Q: How does a binder grip a surface where aromatic side chains lie among charged ones? That is the problem posed by this bacterial RidA family protein.

Target: MSRLTHISAPAGVSPATQYTHVVMGTGRFVAISGQLPLDKEGNLVGEGDPAAQARQVFDNLWHCLVAAGGSFRDVVKLTYFVTDMAYMPAIRSARDTYLDPARLPAASAVQVSALVSPQCLMEIEAYAVL

Starting binder: NPVFEAMTREEKIDNIALNIEQLKFYLKELAKTKAKREKYKKANGGKMDKKMKDLNASVSIAQRLIAATADPIIELIDLL

A model of the two together, with the target as the first chain:
């Protein structure tokens, strides 16, 4: 079984501190639908609170990973959809509780005009290889 | 777990090693978040403000992740 390979700052690409440029591995491909800051009853957690919302979103991603037989060590890519880029520090703080900053996944962070509910400040999807 | 049962012995050993490295990370994270919480608790007189709630959440998350990471280690060892 292969471990994930992390390649930071390949030749011709600027360095980064908040993601790994290339993450690759061999195994079962897993796509995790974008998670919203909703609990298992579908109720919003942390209205107006990006830190609480981010924690709930990562907790939802964690449950999805467990269902696939994996963990956060298996994540190759995260995509952050936010309604304001100012929420990214709170998201990164929550991320650092779940993911090892020495082995960050590849990432994209984009600001969108709206999510499915205006009270959701973020949506995060993940890809993993087990 | 049928995924674990299907692994070769070498794959099981490799997965145990990966889970141990992840467990080491969460143990360090717990120690850091507990220390940060204790320092802030002394500075703010023990008040339950937002920062205190956020620090409590970080401790709780690390504790849950430690438990969840230990379970696959035990299961894989039993299948060796």
């Amino acid at each position: 079984m292969s471990r994930l390979t992390h390649i930071s700052a390949p030749a011709g690409v600027s360095p980064a501190t908040q993601y790994t440029h290339v993450v690759m591995g061999t195994g079962r491909f897993v796509a995790i639908s974008g998670q919203l800051p909703l609990d298992k009853e579908g109720n919003l957690v942390g209205e107006g609170d990006p830190a609480a919302q981010a924690r709930q979103v990562f907790d939802n991603l964690w449950h999805c990973l467990v269902a696939a037989g994996g963990s956060f060590r298996d994540v190759v890519k995260l995509t952050y959809f936010v309604t304001d880029m100012a929420y990214m520090p709170a998201i990164r703080s929550a991320r650092d509780t779940y993911l090892d900053p020495a082995r960050l996944p590849a990432a994209s962070a984009v600001q969108v005009s709206a999510l499915v509910s205006p009270q959701c400040l973020m949506e995060i999807e993940a890809y993993a290889v087990l | 777990n049928p995924v674990f049962e299907a692994m070769t012995r070498e794959e099981k050993i490799d997965n145990i090693a990966l889970n141990i490295e992840q467990l080491k990370f969460y143990l360090k994270e717990l120690a850091k978040t507990k220390a940060k919480r204790e320092k802030y608790k002394k500075a703010n007189g023990g008040k339950m403000d937002k920062k205190m709630k956020d620090l409590n959440a970080s401790v709780s998350i690390a504790q849950r992740l430690i438990a969840a990471t230990a379970d696959p280690i035990i299961e894989l060892i039993d299948l060796l």

A: In principle, by covering the rings and pairing the charges. All structures and binding effects here are computed predictions, not experimental findings. Mutated residues are always the binder's, and their contact partners the target's.

Q: Take asparagine 19 to glutamine, tyrosine 26 to leucine, leucine 65 to glutamine and alanine 68 to glycine. Asn19 has no steady partner; the others cover target Trp62 and Tyr98. How does this design compare with the start?

A: Its predicted affinity falls far short. No reliable pose emerges, so lost aromatic packing is only a plausible cause.

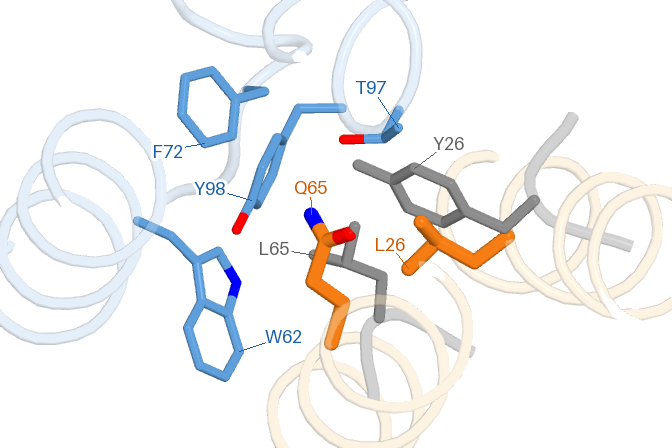
Leucine 65 to glutamine and tyrosine 26 to leucine near target Trp62 and Tyr98, with old side chains gray, new ones orange and target residues blue. Here and below, any dashes link polar atoms that lie close in one sampled model; only those that persist from model to model count as bonds in the text.

Q: Next come aspartate 54 to tyrosine, isoleucine 61 to tyrosine, leucine 65 to aspartate and alanine 68 to methionine. Asp54 pairs with target Arg55; the rest cover the aromatic patch. Stronger or weaker?

A: Far weaker, as modelled, with no dependable placement. Burying a carboxylate at 65 may contribute.

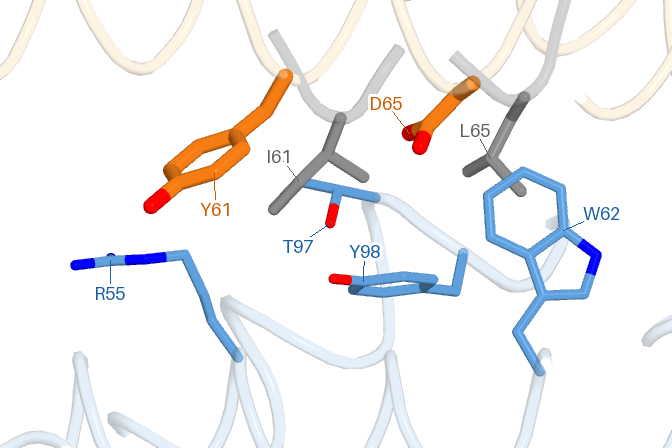
Leucine 65 to aspartate and isoleucine 61 to tyrosine near target Trp62 and Tyr98.

Q: Is binding better after glutamate 11 to serine, serine 58 to valine, arginine 64 to glutamate and leucine 65 to methionine? The first two touch little; Arg64 pairs with target Asp59, beside Leu65's patch.

A: No, it is predicted to be far worse, and the pose is uncertain. Glu64 might repel Asp59.

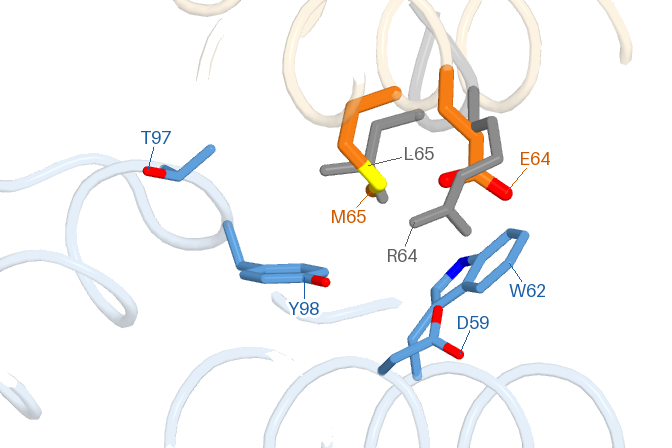
Leucine 65 to methionine and arginine 64 to glutamate near target Asp59 and Trp62.

Q: Would aspartate 14 to glutamate, lysine 24 to glutamate and glutamate 29 to arginine bind better or worse? Asp14 grazes target Arg3, Lys24 is unengaged, and Glu29 grazes Asp96 and Thr97.

A: About the same in the prediction, although Glu14 pairs with Arg3 and Arg29 hydrogen-bonds to Asp96's backbone. The start remains the working design.

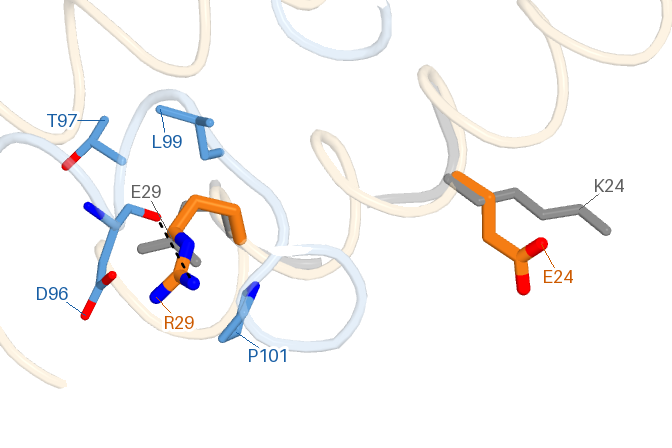
Glutamate 29 to arginine and lysine 24 to glutamate, with target Asp96 and Thr97.

Q: How do threonine 8 to serine, asparagine 15 to arginine and leucine 18 to valine compare? Thr8 lacks a partner; the others rest against target Met1.

A: They are predicted to outperform the start, and all enter the working design. Arg15 forms a salt bridge with target Asp74, while binder Val18, Glu21 and Gln22 meet target Arg73. This probably anchors the second helix, though binder Arg64 leaves Trp62.

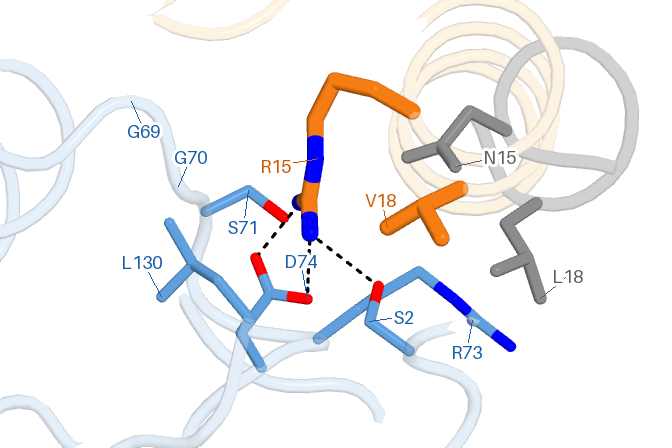
Leucine 18 to valine and asparagine 15 to arginine near target Arg73 and Asp74.

Q: Is aspartate 14 to glutamate alone stronger or weaker? Asp14 now hydrogen-bonds to target Met1's backbone.

A: Neither; predicted binding is on par. Glu14 lies against Met1 instead, apparently an even trade, and is not kept.

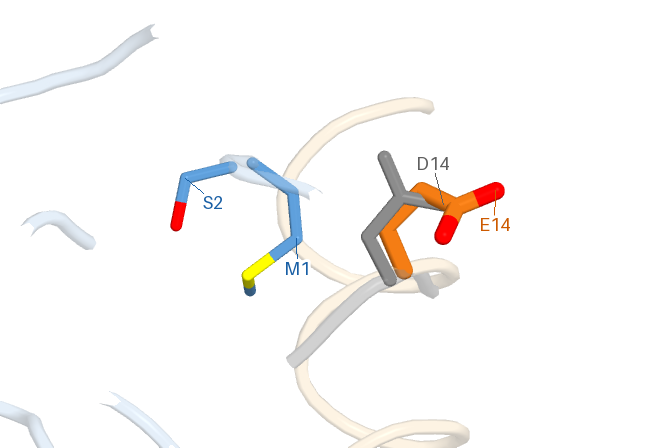
Aspartate 14 to glutamate near target Met1 and Ser2.

Q: Is binding better after alanine 17 to leucine, where there is no steady contact?

A: It is modelled as essentially unchanged. Leucine finds no partner either, so alanine stays.

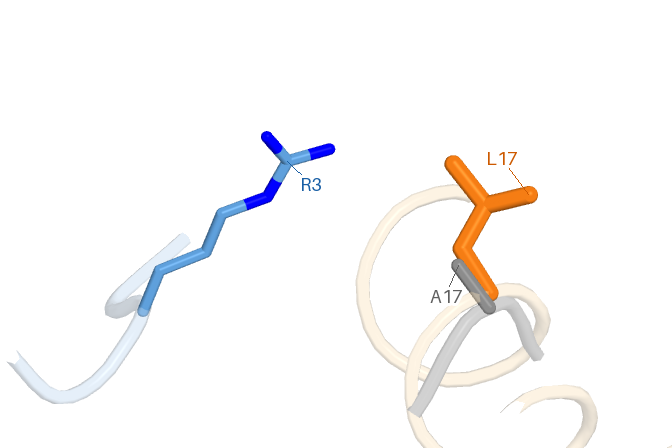
Alanine 17 to leucine, with target Arg3.

Q: Consider glutamate 10 to alanine, aspartate 14 to glutamate, serine 58 to asparagine and isoleucine 61 to valine. Glu10 is unengaged, Asp14 holds target Met1, Ser58 brushes Thr97, and Ile61 spans Arg55, Thr97 and Tyr98. Better or worse?

A: Better, by prediction, and this becomes the working design. Glu14 pairs with Arg3, Asn58 settles against Thr97, and Val61 retains Tyr98. The new contacts may help, but Glu14 alone brings no gain.

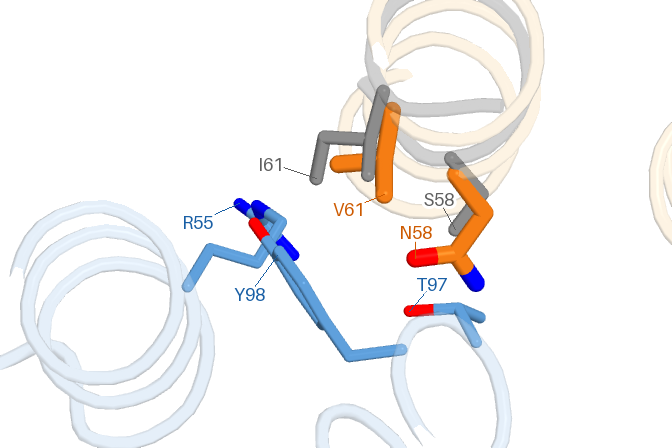
Isoleucine 61 to valine and serine 58 to asparagine near target Thr97 and Tyr98.

Q: What about alanine 10 to glutamate, arginine 15 to glutamate, glutamine 22 to glutamate and arginine 64 to aspartate? Ala10 is free; the others hold target Asp74, Arg73 and Asp59, respectively. How does affinity compare?

A: Computed affinity falls far short. Glu15 finds target Arg3 and Arg73, but the bridges to Asp74 and Asp59 vanish, and the binder's first helix loses its packing. Those losses probably outweigh the new pairs.

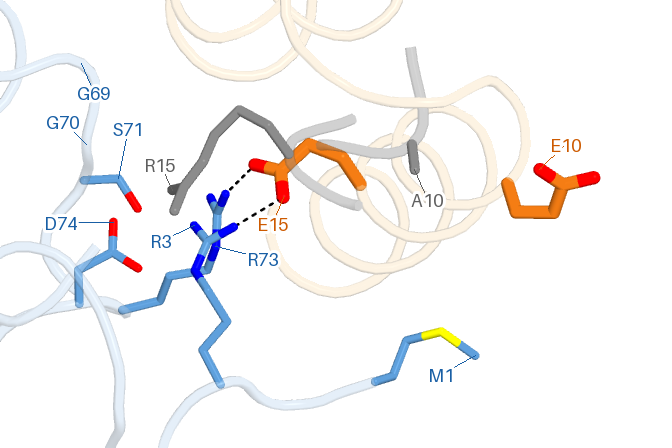
Arginine 15 to glutamate and alanine 10 to glutamate, with target Arg3, Arg73 and Asp74.

Q: Now phenylalanine 4 to tyrosine, methionine 7 to arginine, valine 61 to isoleucine and aspartate 78 to asparagine. Phe4 meets target Gly69, Met7 brushes Arg28, Val61 meets Tyr98, and Asp78 is free. Stronger or weaker?

A: Neither, as modelled, so none is kept. Tyr4 retains Gly69 and Ile61 reaches further. Arg7 bonds to Gly69's backbone but approaches the like-charged Arg28, perhaps cancelling the benefit.

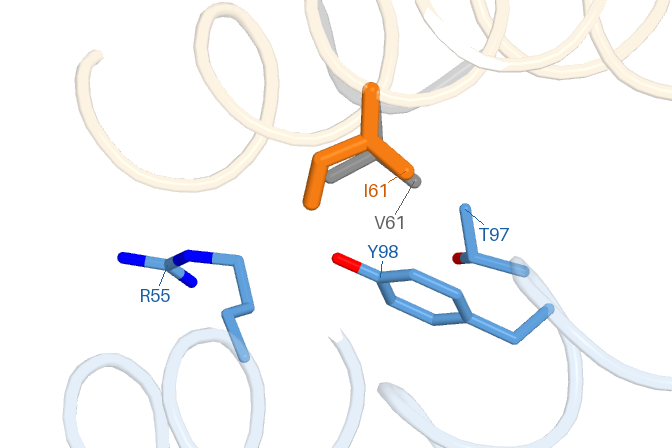
Valine 61 to isoleucine near target Arg55, Thr97 and Tyr98.

Q: Is binding better after glutamate 14 to lysine, arginine 15 to glutamate, glutamate 21 to aspartate and lysine 50 to glycine? Their respective target partners are Arg3, Asp74, Arg73 and Asp49.

A: No, the prediction is far worse. Each loses that partner, which likely explains it, even though Glu15 again pairs with Arg3 and Arg73.

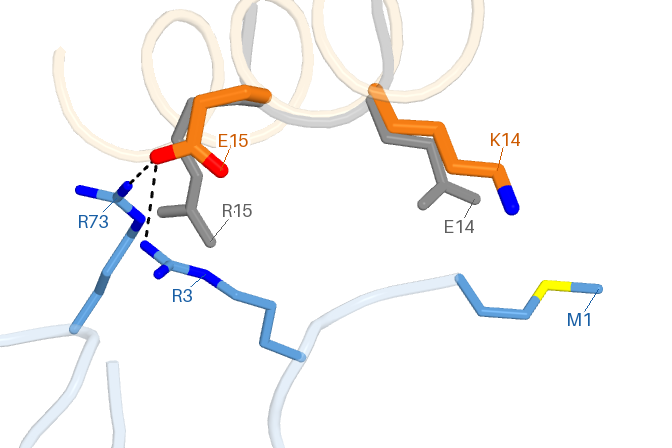
Arginine 15 to glutamate and glutamate 14 to lysine near target Arg3 and Arg73, with the old binder overlaid on the new pose.

Q: Would proline 72 to alanine bind better or worse? Pro72 has no lasting target contact.

A: Better, the model predicts, and it is carried forward. Ala72 has no partner either, though binder Val3 gains target Gly69. Proline disrupts helical hydrogen bonding, so alanine may steady the third helix.

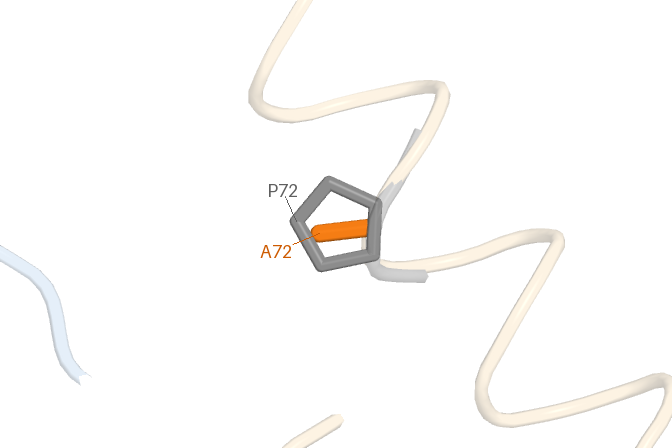
Proline 72 to alanine, with no target residue nearby.

Q: How does leucine 27 to isoleucine, also without a partner, compare?

A: It closely matches the working design in predicted affinity. Ile27 stays out of contact and is not adopted.

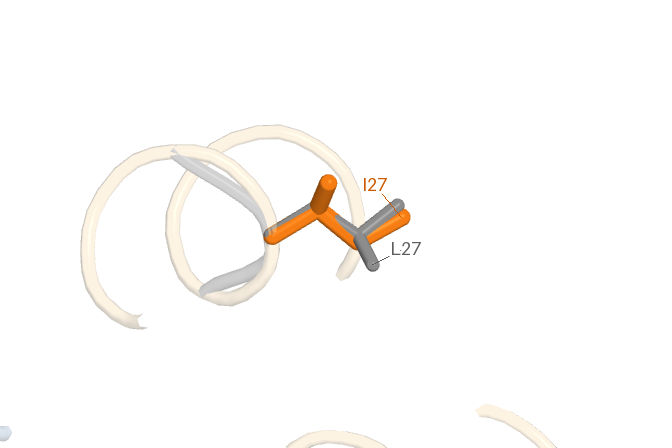
Leucine 27 to isoleucine, with no target residue nearby.

Q: Take valine 3 to isoleucine, valine 61 to alanine and leucine 65 to aspartate. Val3 touches target Ala68 and Gly69, Val61 touches Tyr98, and Leu65 both aromatics. Stronger or weaker?

A: Much weaker, by prediction. Ile3 keeps only Ala68, Ala61 scarcely reaches Tyr98, and Asp65 loses Trp62. Less packing and a charge against Tyr98 are the likely costs.

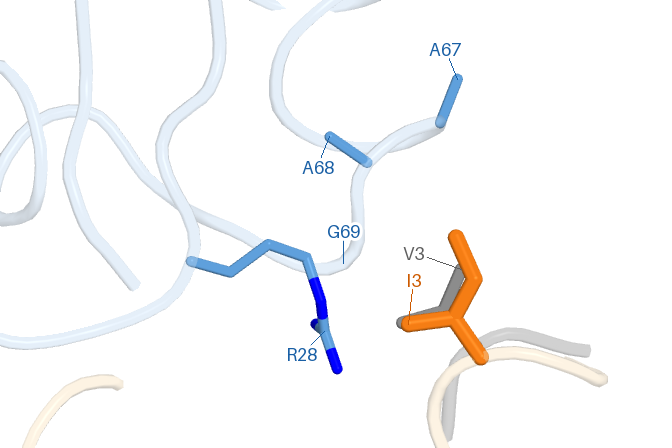
Valine 3 to isoleucine near target Ala68 and Gly69.

Q: Is binding better after isoleucine 20 to threonine, lysine 28 to arginine, glutamate 29 to arginine and threonine 33 to leucine? Only Glu29 has a partner, target Thr97.

A: Yes, predicted binding improves, and all join the working design. Arg28 pairs with target Asp100, while Arg29 lies along Asp96 and Thr97, hydrogen-bonding to both. Thr20 is free and Leu33 skims Thr97. Arginines plausibly suit this acidic edge, though the earlier design containing Arg29 shows no gain.

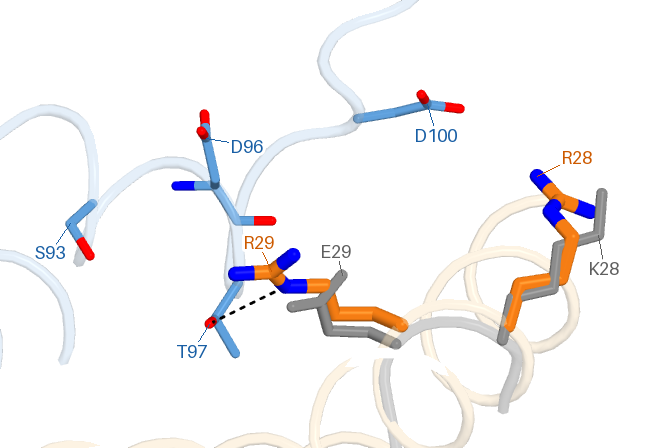
Glutamate 29 to arginine and lysine 28 to arginine near target Asp96, Thr97 and Asp100.

Q: Would alanine 17 to glycine, lysine 24 to glutamate, arginine 29 to asparagine and valine 61 to isoleucine be better or worse? The first two touch little, Arg29 holds that edge, and Val61 meets target Thr97 and Tyr98.

A: About the same, as computed, so none is retained. Asn29 keeps the backbone bond to Asp96 and Ile61 adds Arg55, possibly offsetting the lost contacts.

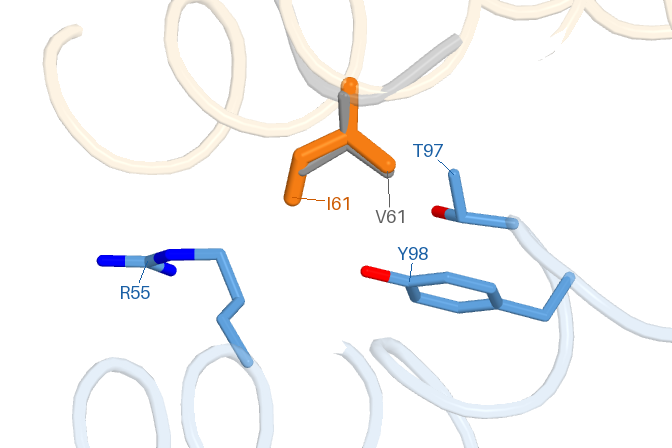
Valine 61 to isoleucine beside target Arg55, Thr97 and Tyr98.

Q: How do glutamate 14 to leucine, arginine 15 to phenylalanine and lysine 50 to leucine compare? The originals pair with target Arg3, Asp74 and Asp49.

A: Expected affinity falls far short. Leu14 meets target Met1, Phe15 meets Gly69, and Leu50 finds nothing. Nonpolar contact apparently cannot replace these salt bridges.

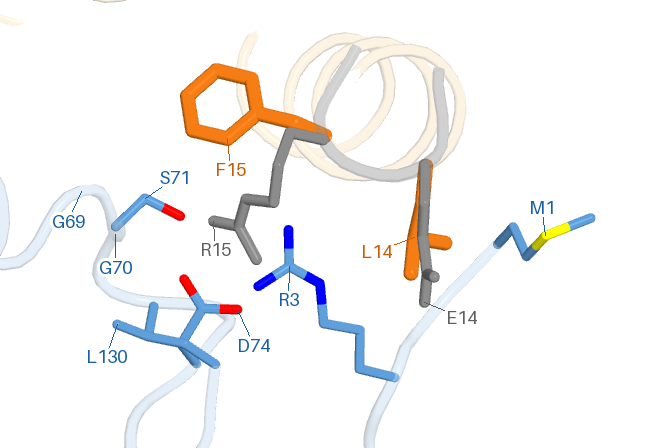
Arginine 15 to phenylalanine and glutamate 14 to leucine near target Met1, Arg3, Gly69 and Asp74.

Q: Consider valine 3 to serine, arginine 29 to asparagine, lysine 50 to asparagine and alanine 62 to tyrosine. Val3 covers target Ala68 and Gly69, Arg29 holds Asp96 and Thr97, Lys50 pairs with Asp49, and Ala62 brushes Thr97. Stronger or weaker?

A: Far weaker in the model. Ser3 and Tyr62 bond to the backbones of target Ala67 and Thr97, but Asn29 hardly reaches Asp96, and the bridges to Asp49 and Asp100 disappear, probably costing more.

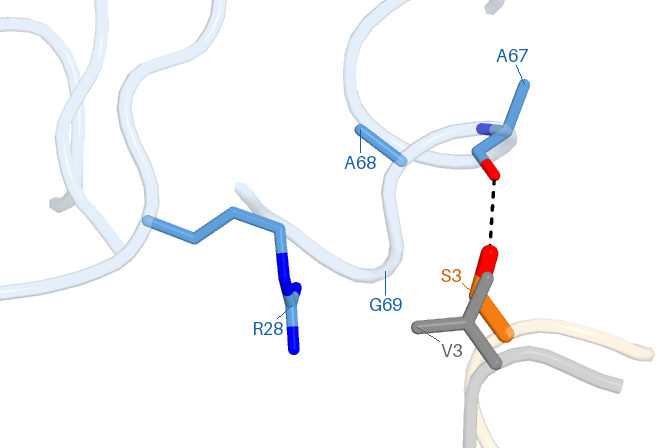
Valine 3 to serine near target Ala67, Ala68 and Gly69.

Q: Which design is best overall?

A: The one that adds Thr20, Arg28, Arg29 and Leu33. It is predicted to bind far better than the start, with a confidently modelled interface.

Its sequence: NPVFEAMSRAEKIERIAVNTEQLKFYLRRLAKLKAKREKYKKANGGKMDKKMKDLNANVSVAQRLIAATADAIIELIDLL

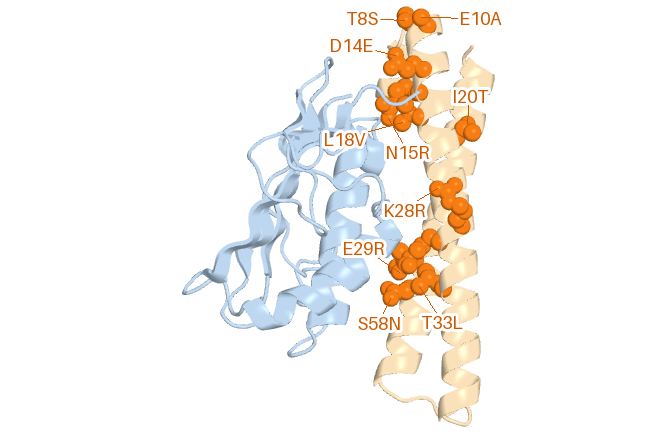
The final complex, with the target pale blue, the binder pale orange and side chains changed from the start as orange spheres.

Q: What does this target want from a binder?

A: The predictions favor a nonpolar center: binder Tyr26, Leu65, Ala68 and valine or isoleucine at 61 over target Trp62 and Tyr98, with binder Phe25 against the loop around target Pro101. Binder Val3 and Phe4 add packing at target Gly69, as do Val18, Glu21 and Gln22 at target Arg73.

Around that, they favor matched charges: binder Arg15, Arg28 and Lys50 facing target Asp74, Asp100 and Asp49, and binder Glu14 and Asp54 facing target Arg3 and Arg55. Position 29 suits a hydrogen-bond donor for target Asp96's backbone.

They disfavor proline at binder position 72, polar residues at 65, acids at 15 or 64, and losing Lys50. Only the proline effect is isolated; the other warnings rest on combined mutations.